Target, a secretion system C-terminal sorting domain-containing protein from the Bacteroidota/Chlorobiota group: MIRLLIFVLFFISNSVFSQESEDKTSFELYPNPASEYINLKFSTNLSLDNHKISIHSLIGNQINFNKENLSDSEIRIYLDEFNNGYYFLIIDNLLLDKRKIIKFSKN

Starting binder, a nanobody of 117 residues: QWQLVESGGGLVQAGGSLRLSCTASGFLSDADVVGWYRQTAGNEREWVAFIESSGDANYADSVKGRFTISRDNAKNTVYLQMNSLKPEDTAVYYCAALDLWRLRYSWGQGTPVTVSS

Predicted starting complex, target first:
Amino acid sequence: MIRLLIFVLFFISNSVFSQESEDKTSFELYPNPASEYINLKFSTNLSLDNHKISIHSLIGNQINFNKENLSDSEIRIYLDEFNNGYYFLIIDNLLLDKRKIIKFSKN
Amino acid sequence: QWQLVESGGGLVQAGGSLRLSCTASGFLSDADVVGWYRQTAGNEREWVAFIESSGDANYADSVKGRFTISRDNAKNTVYLQMNSLKPEDTAVYYCAALDLWRLRYSWGQGTPVTVSS
């Protein structure tokens, strides 16, 4: 009896883990083009702790930035130290080992 | 990753045209970004134009309306058509292919362009 219940919980856990291999979180970056800041909004109420944000220039340099949490699902990234031009915002899902890339520009 | 070879550079009079070519030893269609960059002596390398995997083309303000980037996937080649050249366009021009998933950049060795007044 107990071994069967543990077996069922194990199968359920593995099935849930396998079905969550894709990153279903969507992201909205605005404004684009930007001047002073960008906002990054997540589609879910999940904590941002599962995601790592980085920004890279077109020539490959990683750019440091200041940020502010606007809510549990939205951050503001300040661009006051960014030159005008194009950048790639990179979002790594630390749980799923998946990456999303969003292009933005600063005027 | 990619071995990139630029060609088509040279000496041209102001107002003239040149067409740069960048041919790769790997599939450029696999790159997230392919583009042209330039560098003058004593300065950092700057972007000129790039084309994304979606086909979207982007240009620096200093070259908009004069330069055109295009891609021929069958020939595994990216082109930069440079019209109405100015002495300020004098630089070494580099082709680059970017893999943003691995954060890897492949650069060509560069092709010099000199625009005389």

Numbering runs sequentially along each chain, with no antibody scheme. Every structure here is computed, and every statement about binding is a prediction drawn from a modelled interface, not a measurement.

The target's site combines strand residues H56, S57, Y86, F88, I90, R99, I101 and K103 with a loop of L58, I59 and G60. In the starting complex, the binder's Y37, W47, F50 and Y105 gather around that loop. Binder W47, F50 and N58 meet target Y86, and binder E52 forms a salt bridge with target K103. Binder V33 and L100 rest on target F88, while binder L103 lies against target H56 and I90. Each mutant is compared with the reference, the best design so far.

We begin with W101->D in CDR3. Following this swap, the complex shows essentially unchanged predicted binding. The tryptophan lies against target R99 and hydrogen-bonds to it through the backbone, whereas aspartate only grazes it. Opposite charges do not guarantee a salt bridge, and the contacts do not explain why the loss costs so little. W101 stays.

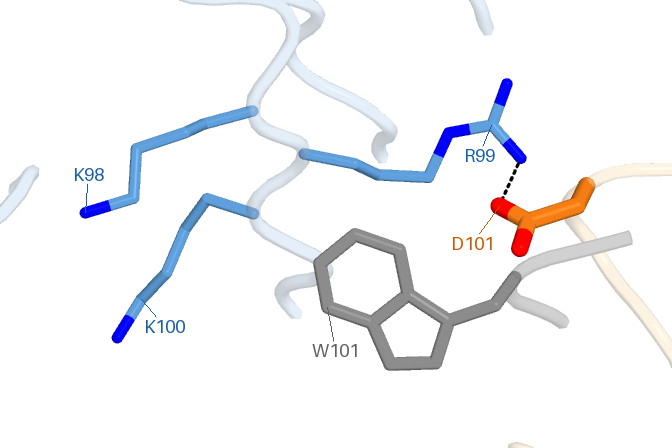
W101->D beside target K98, R99 and K100, with the old side chain gray, the new one orange and the target's residues blue. Only one of the repeated predictions is pictured each time, with dashes for its possible hydrogen bonds; a bond that most other predictions lack is treated as absent in the text.

For Y105->S, also in CDR3, the predicted effect on binding is about nil. Tyrosine covers target I59 and G60, while the small serine hardly reaches I59. The ring therefore seems to bring little net benefit. The starting design remains the reference.

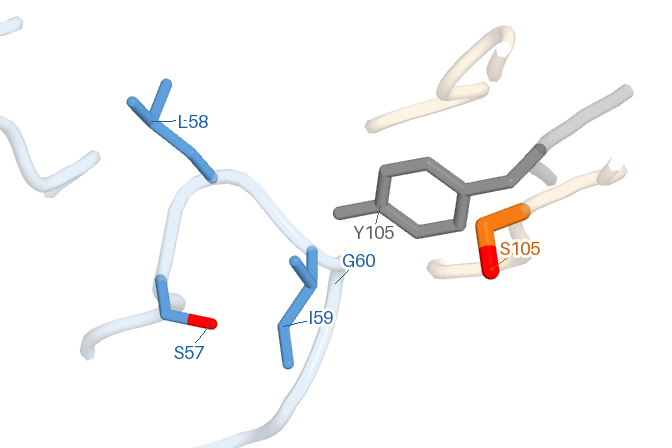
Y105->S with target S57, L58, I59 and G60.

For the binder carrying D32->T in CDR1, modelled association is strongly favored over the reference. Neither residue makes a steady contact with the target, and the differences appear elsewhere. Binder L98 now settles against target L58, G60 and F88. Meanwhile binder Y37 loses its hydrogen bond to the target's L58 backbone, and binder E52 and Y105 lose packing against target K103 and G60, respectively.

Replacing a charge with a neutral, branched side chain may act indirectly, letting the binder's loops seat differently and bury L98. D32->T is carried forward.

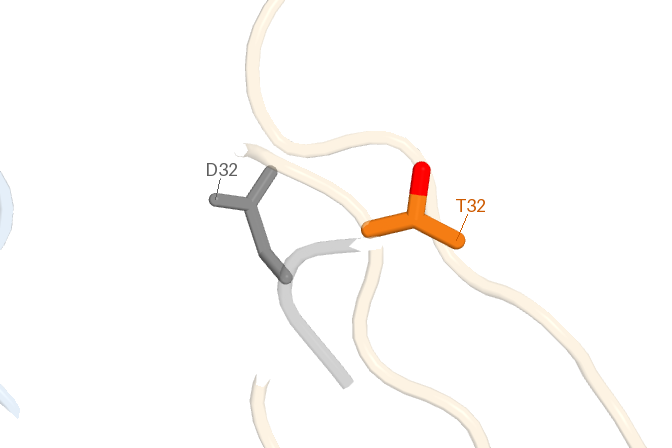
D32->T, with no target residue near enough to be drawn.

The model says L98->H, in CDR3, weakens the interface. In the reference, this leucine touches target L58, I59, G60 and F88. Histidine keeps only the I59 packing and adds a hydrogen bond to the target's L58 backbone. Binder Y37 regains its own bond to that backbone, among other shifts, but these gains apparently cannot replace a snug nonpolar fit. L98 is kept.

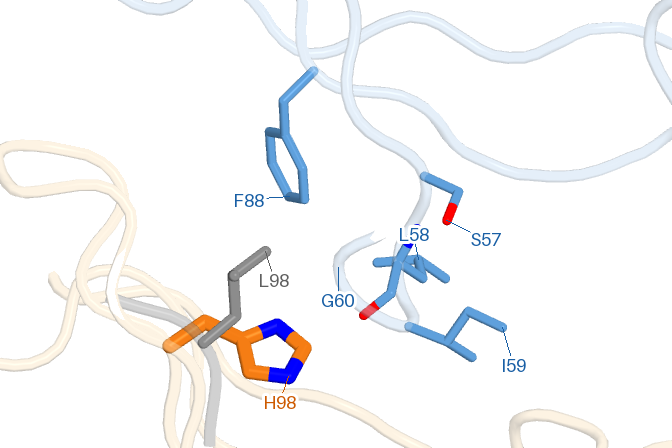
L98->H with target L58, I59, G60 and F88.

At the same position, L98->K is predicted to weaken binding. Lysine lies along target H56 and L58 and hydrogen-bonds to H56 and the G60 backbone. However, it gives up target I59 and F88, and binder W47 comes off target L58. Again new hydrogen bonds accompany a poorer result, perhaps because a charged group is costly to pull out of water here. The reference stands.

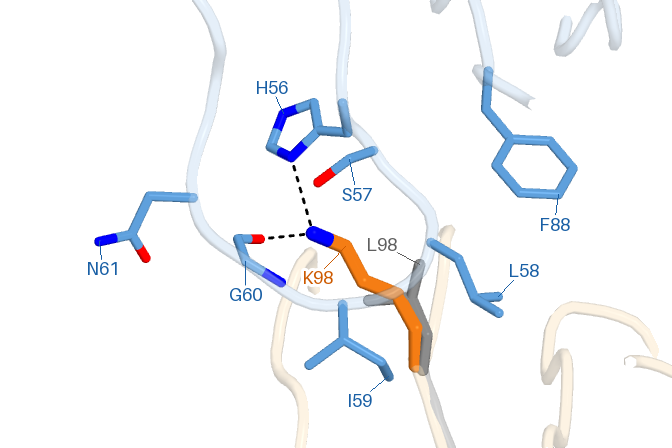
L98->K with target H56 through N61, and F88.

The binder bearing L98->E falls far below the reference in predicted binding. Glutamate merely brushes target S57 through G60 and retains none of leucine's firm contacts. A carboxylate probably finds little among these nonpolar side chains and backbone carbonyls to repay the water it must shed. We keep leucine.

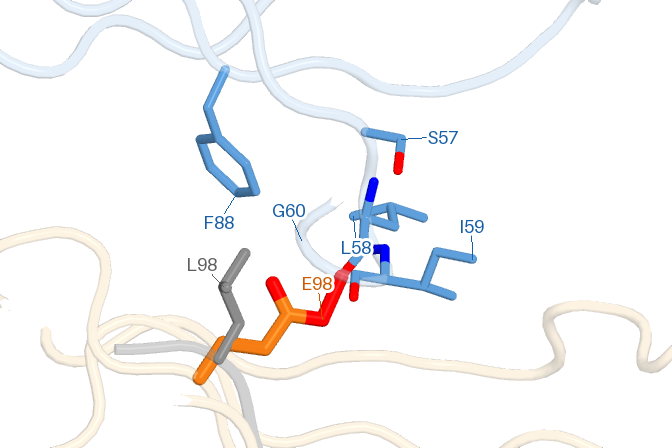
L98->E with target S57 through G60, and F88.

Following Y105->V, the complex shows improved predicted binding. In the current reference, tyrosine rests only on target I59. Valine preserves that contact, and binder E52 regains its packing against target K103. A compact hydrophobic group may be all that I59 needs, something serine could not supply, although serine was tried before D32->T. The reference now carries both D32->T and Y105->V.

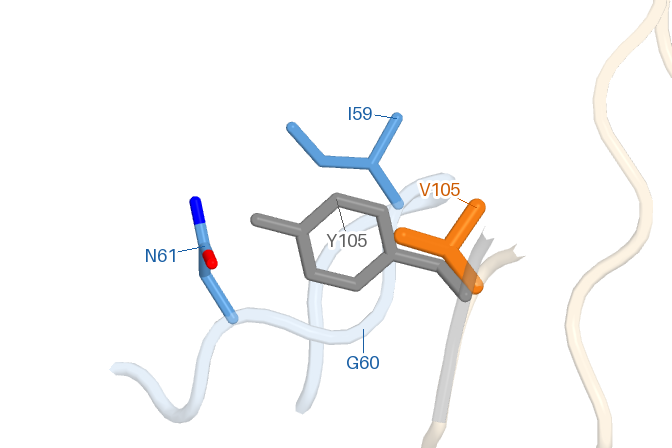
Y105->V with target I59, G60 and N61.

The computed effect of F50->N, in CDR2, is strongly unfavorable. Phenylalanine spans target L58, Y86 and K103, whereas asparagine reaches only the first two. Binder W47 also loses target L58, and binder L98 loses target G60. New contacts appear, including a hydrogen bond from binder E44 to target N83, without rescuing the mutant. The broad ring likely fills this space and supports its neighbors as a small amide cannot, and F50 stays.

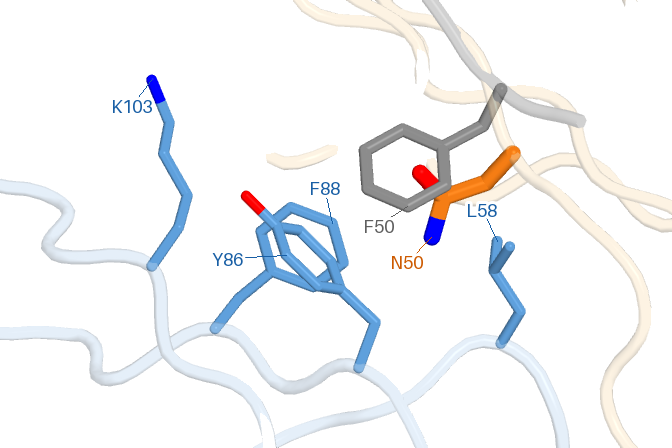
F50->N with target L58, Y86, F88 and K103.

With N58->Q in the binder's CDR2, predicted association is on par with the reference. Both amides lie against target Y86 and hydrogen-bond to it, so there seems to be room for an extra methylene. With no clear gain, asparagine is retained.

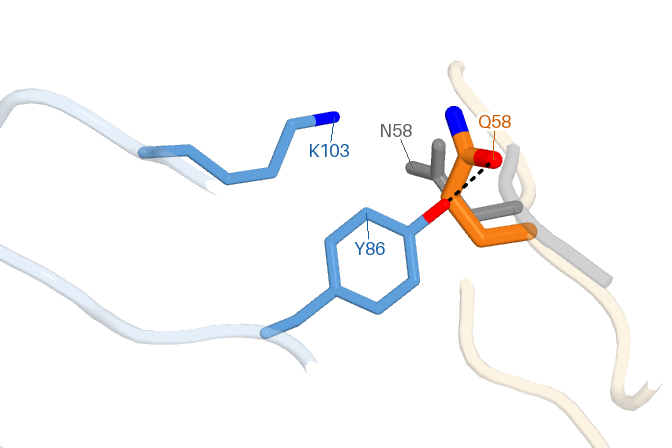
N58->Q with target Y86 and K103.

According to the model, L100->V in CDR3 greatly weakens the interface. Leucine bridges target F88 and I101, and its backbone hydrogen-bonds to target R99. Valine holds only I101. It is still hydrophobic, but it is shorter and branches closer to the backbone, which suggests that reach and shape matter here. The swap is dropped.

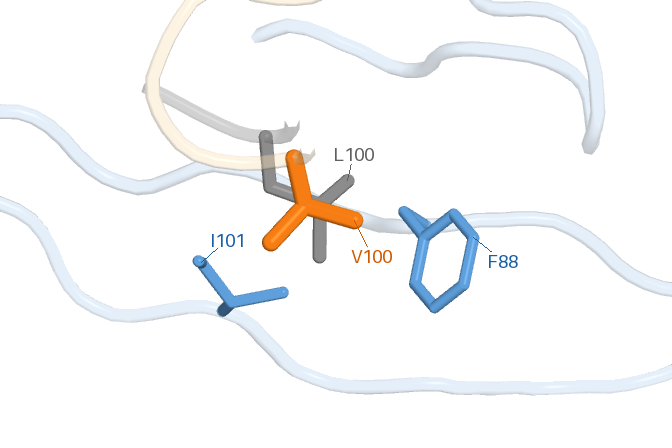
L100->V with target F88 and I101.

A larger side chain, in L100->W, is predicted to weaken binding sharply. Tryptophan keeps leucine's contacts and adds target H56 and I90. Around it, despite some gains, binder L98 loses target F88, binder L103 loses target I90, and binder V105 loses target I59. The bulky ring plausibly displaces its neighbors, so a residue can touch more of the target while the whole interface fits less well. L100 stays.

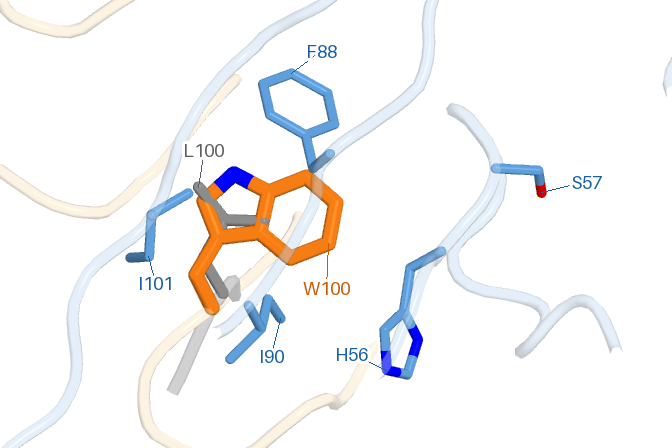
L100->W with target H56, F88, I90 and I101.

The binder bearing L103->H, in CDR3, underperforms the reference by a wide margin in the predictions. Leucine sits against target H56 and I90. Histidine stays on H56 and hydrogen-bonds to both it and target Q62, but leaves I90. Among other rearrangements, binder L98 loses target F88 and binder Y37 loses target I59. Polar bonds again seem a poor exchange for hydrophobic packing, and leucine is kept.

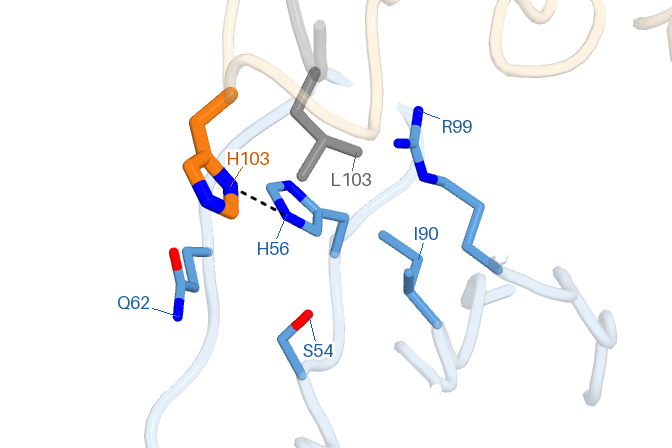
L103->H with target H56, Q62, I90 and R99.

Following L98->F, the complex shows about the same modelled binding. Phenylalanine retains target G60 and F88 and trades target L58 for H56. Unlike histidine, lysine and glutamate, which were tried before Y105->V, it is nonpolar and stays on F88, which may be why it is tolerated. The reference keeps L98.

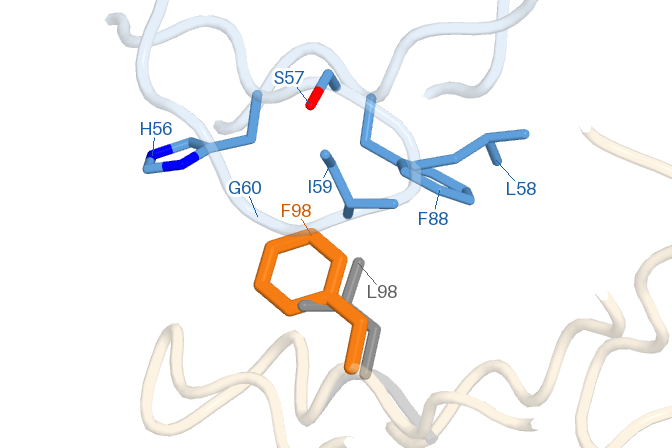
L98->F with target H56 through G60, and F88.

The predicted effect of W101->Y on binding is neutral. Tyrosine reproduces both the packing against target R99 and the backbone hydrogen bond to it. Together with the aspartate result, this suggests a permissive position. W101 remains.

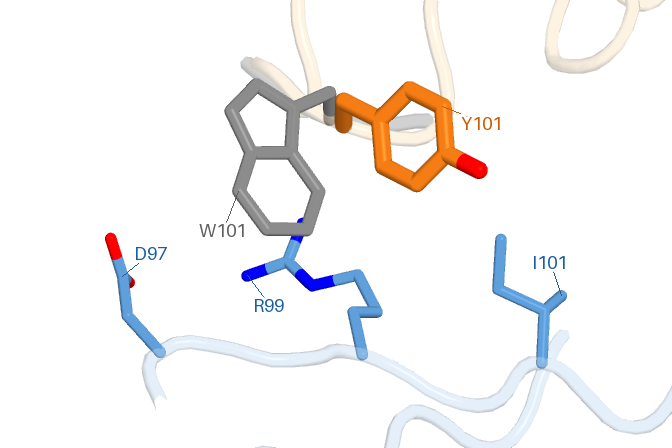
W101->Y with target D97, R99 and I101.

For the binder carrying N58->D, computed association is disfavored relative to the reference. Aspartate preserves the packing and hydrogen bond with target Y86 and adds a salt bridge to target K103, while binder E52 loses its packing on that lysine. Binder E52 and D56 already pair with K103, so another carboxylate may crowd like charges together. Asparagine stays.

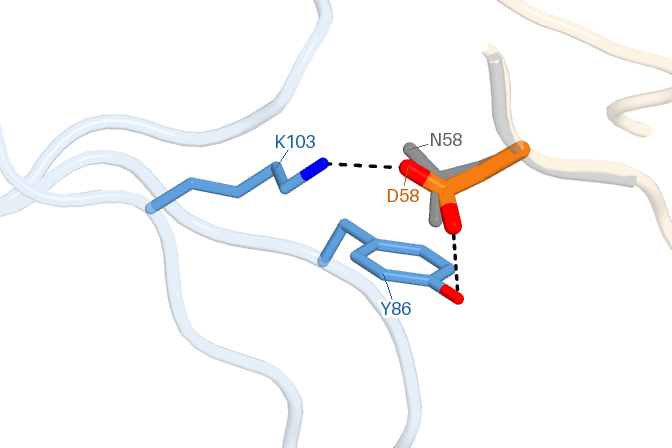
N58->D with target Y86 and K103.

The model says L100->D severely weakens the interface. Leucine's contacts with target F88, I101 and R99 cannot be compared with new ones, because this mutant cannot be placed reliably on the target. A short, charged side chain would be expected to suit that hydrophobic spot poorly, though this inference has no dependable structure behind it. The swap is not kept.

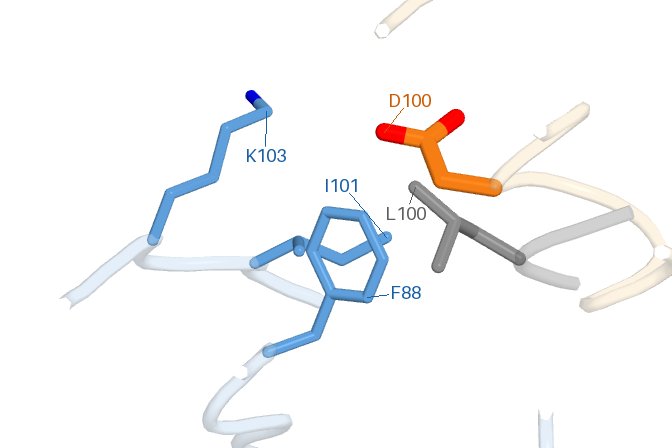
L100->D with target F88, I101 and K103.

The best design overall carries D32->T and Y105->V. It is predicted to bind far better than the start, and its interface is modelled with confidence.

Its sequence is: QWQLVESGGGLVQAGGSLRLSCTASGFLSDATVVGWYRQTAGNEREWVAFIESSGDANYADSVKGRFTISRDNAKNTVYLQMNSLKPEDTAVYYCAALDLWRLRVSWGQGTPVTVSS

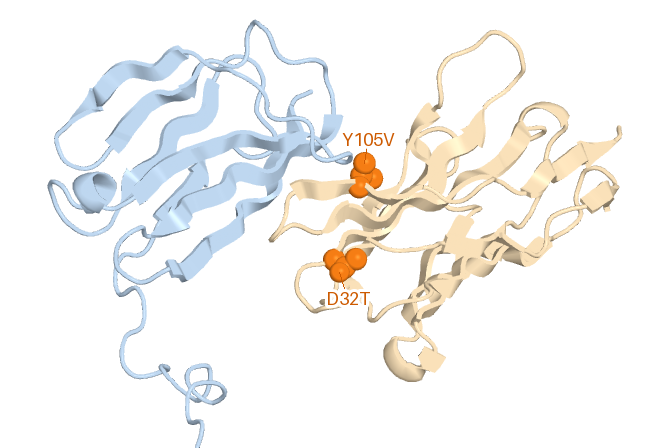
The whole final complex, with the target pale blue, the binder pale orange and the side chains changed by D32->T and Y105->V as orange spheres.

Against this target, the predictions favor a closely fitted hydrophobic surface. Binder position 100 does best with leucine across target F88 and I101, ahead of smaller, larger and charged replacements. Position 98 takes leucine or phenylalanine against target G60 and F88. Position 103 prefers leucine to histidine against target H56 and I90, and position 50 prefers phenylalanine to asparagine across target L58, Y86 and K103.

Around that core, the predictions favor valine at binder position 105 beside target I59, and a neutral amide at position 58 beside target Y86, leaving target K103 to binder E52 and D56. Threonine is preferred to aspartate at binder position 32 despite having no steady contact, and position 101 accepts varied side chains. What they advise against is polarity or charge in the hydrophobic core, even when it brings hydrogen bonds, along with bulk that displaces neighbors and further negative charge beside target K103.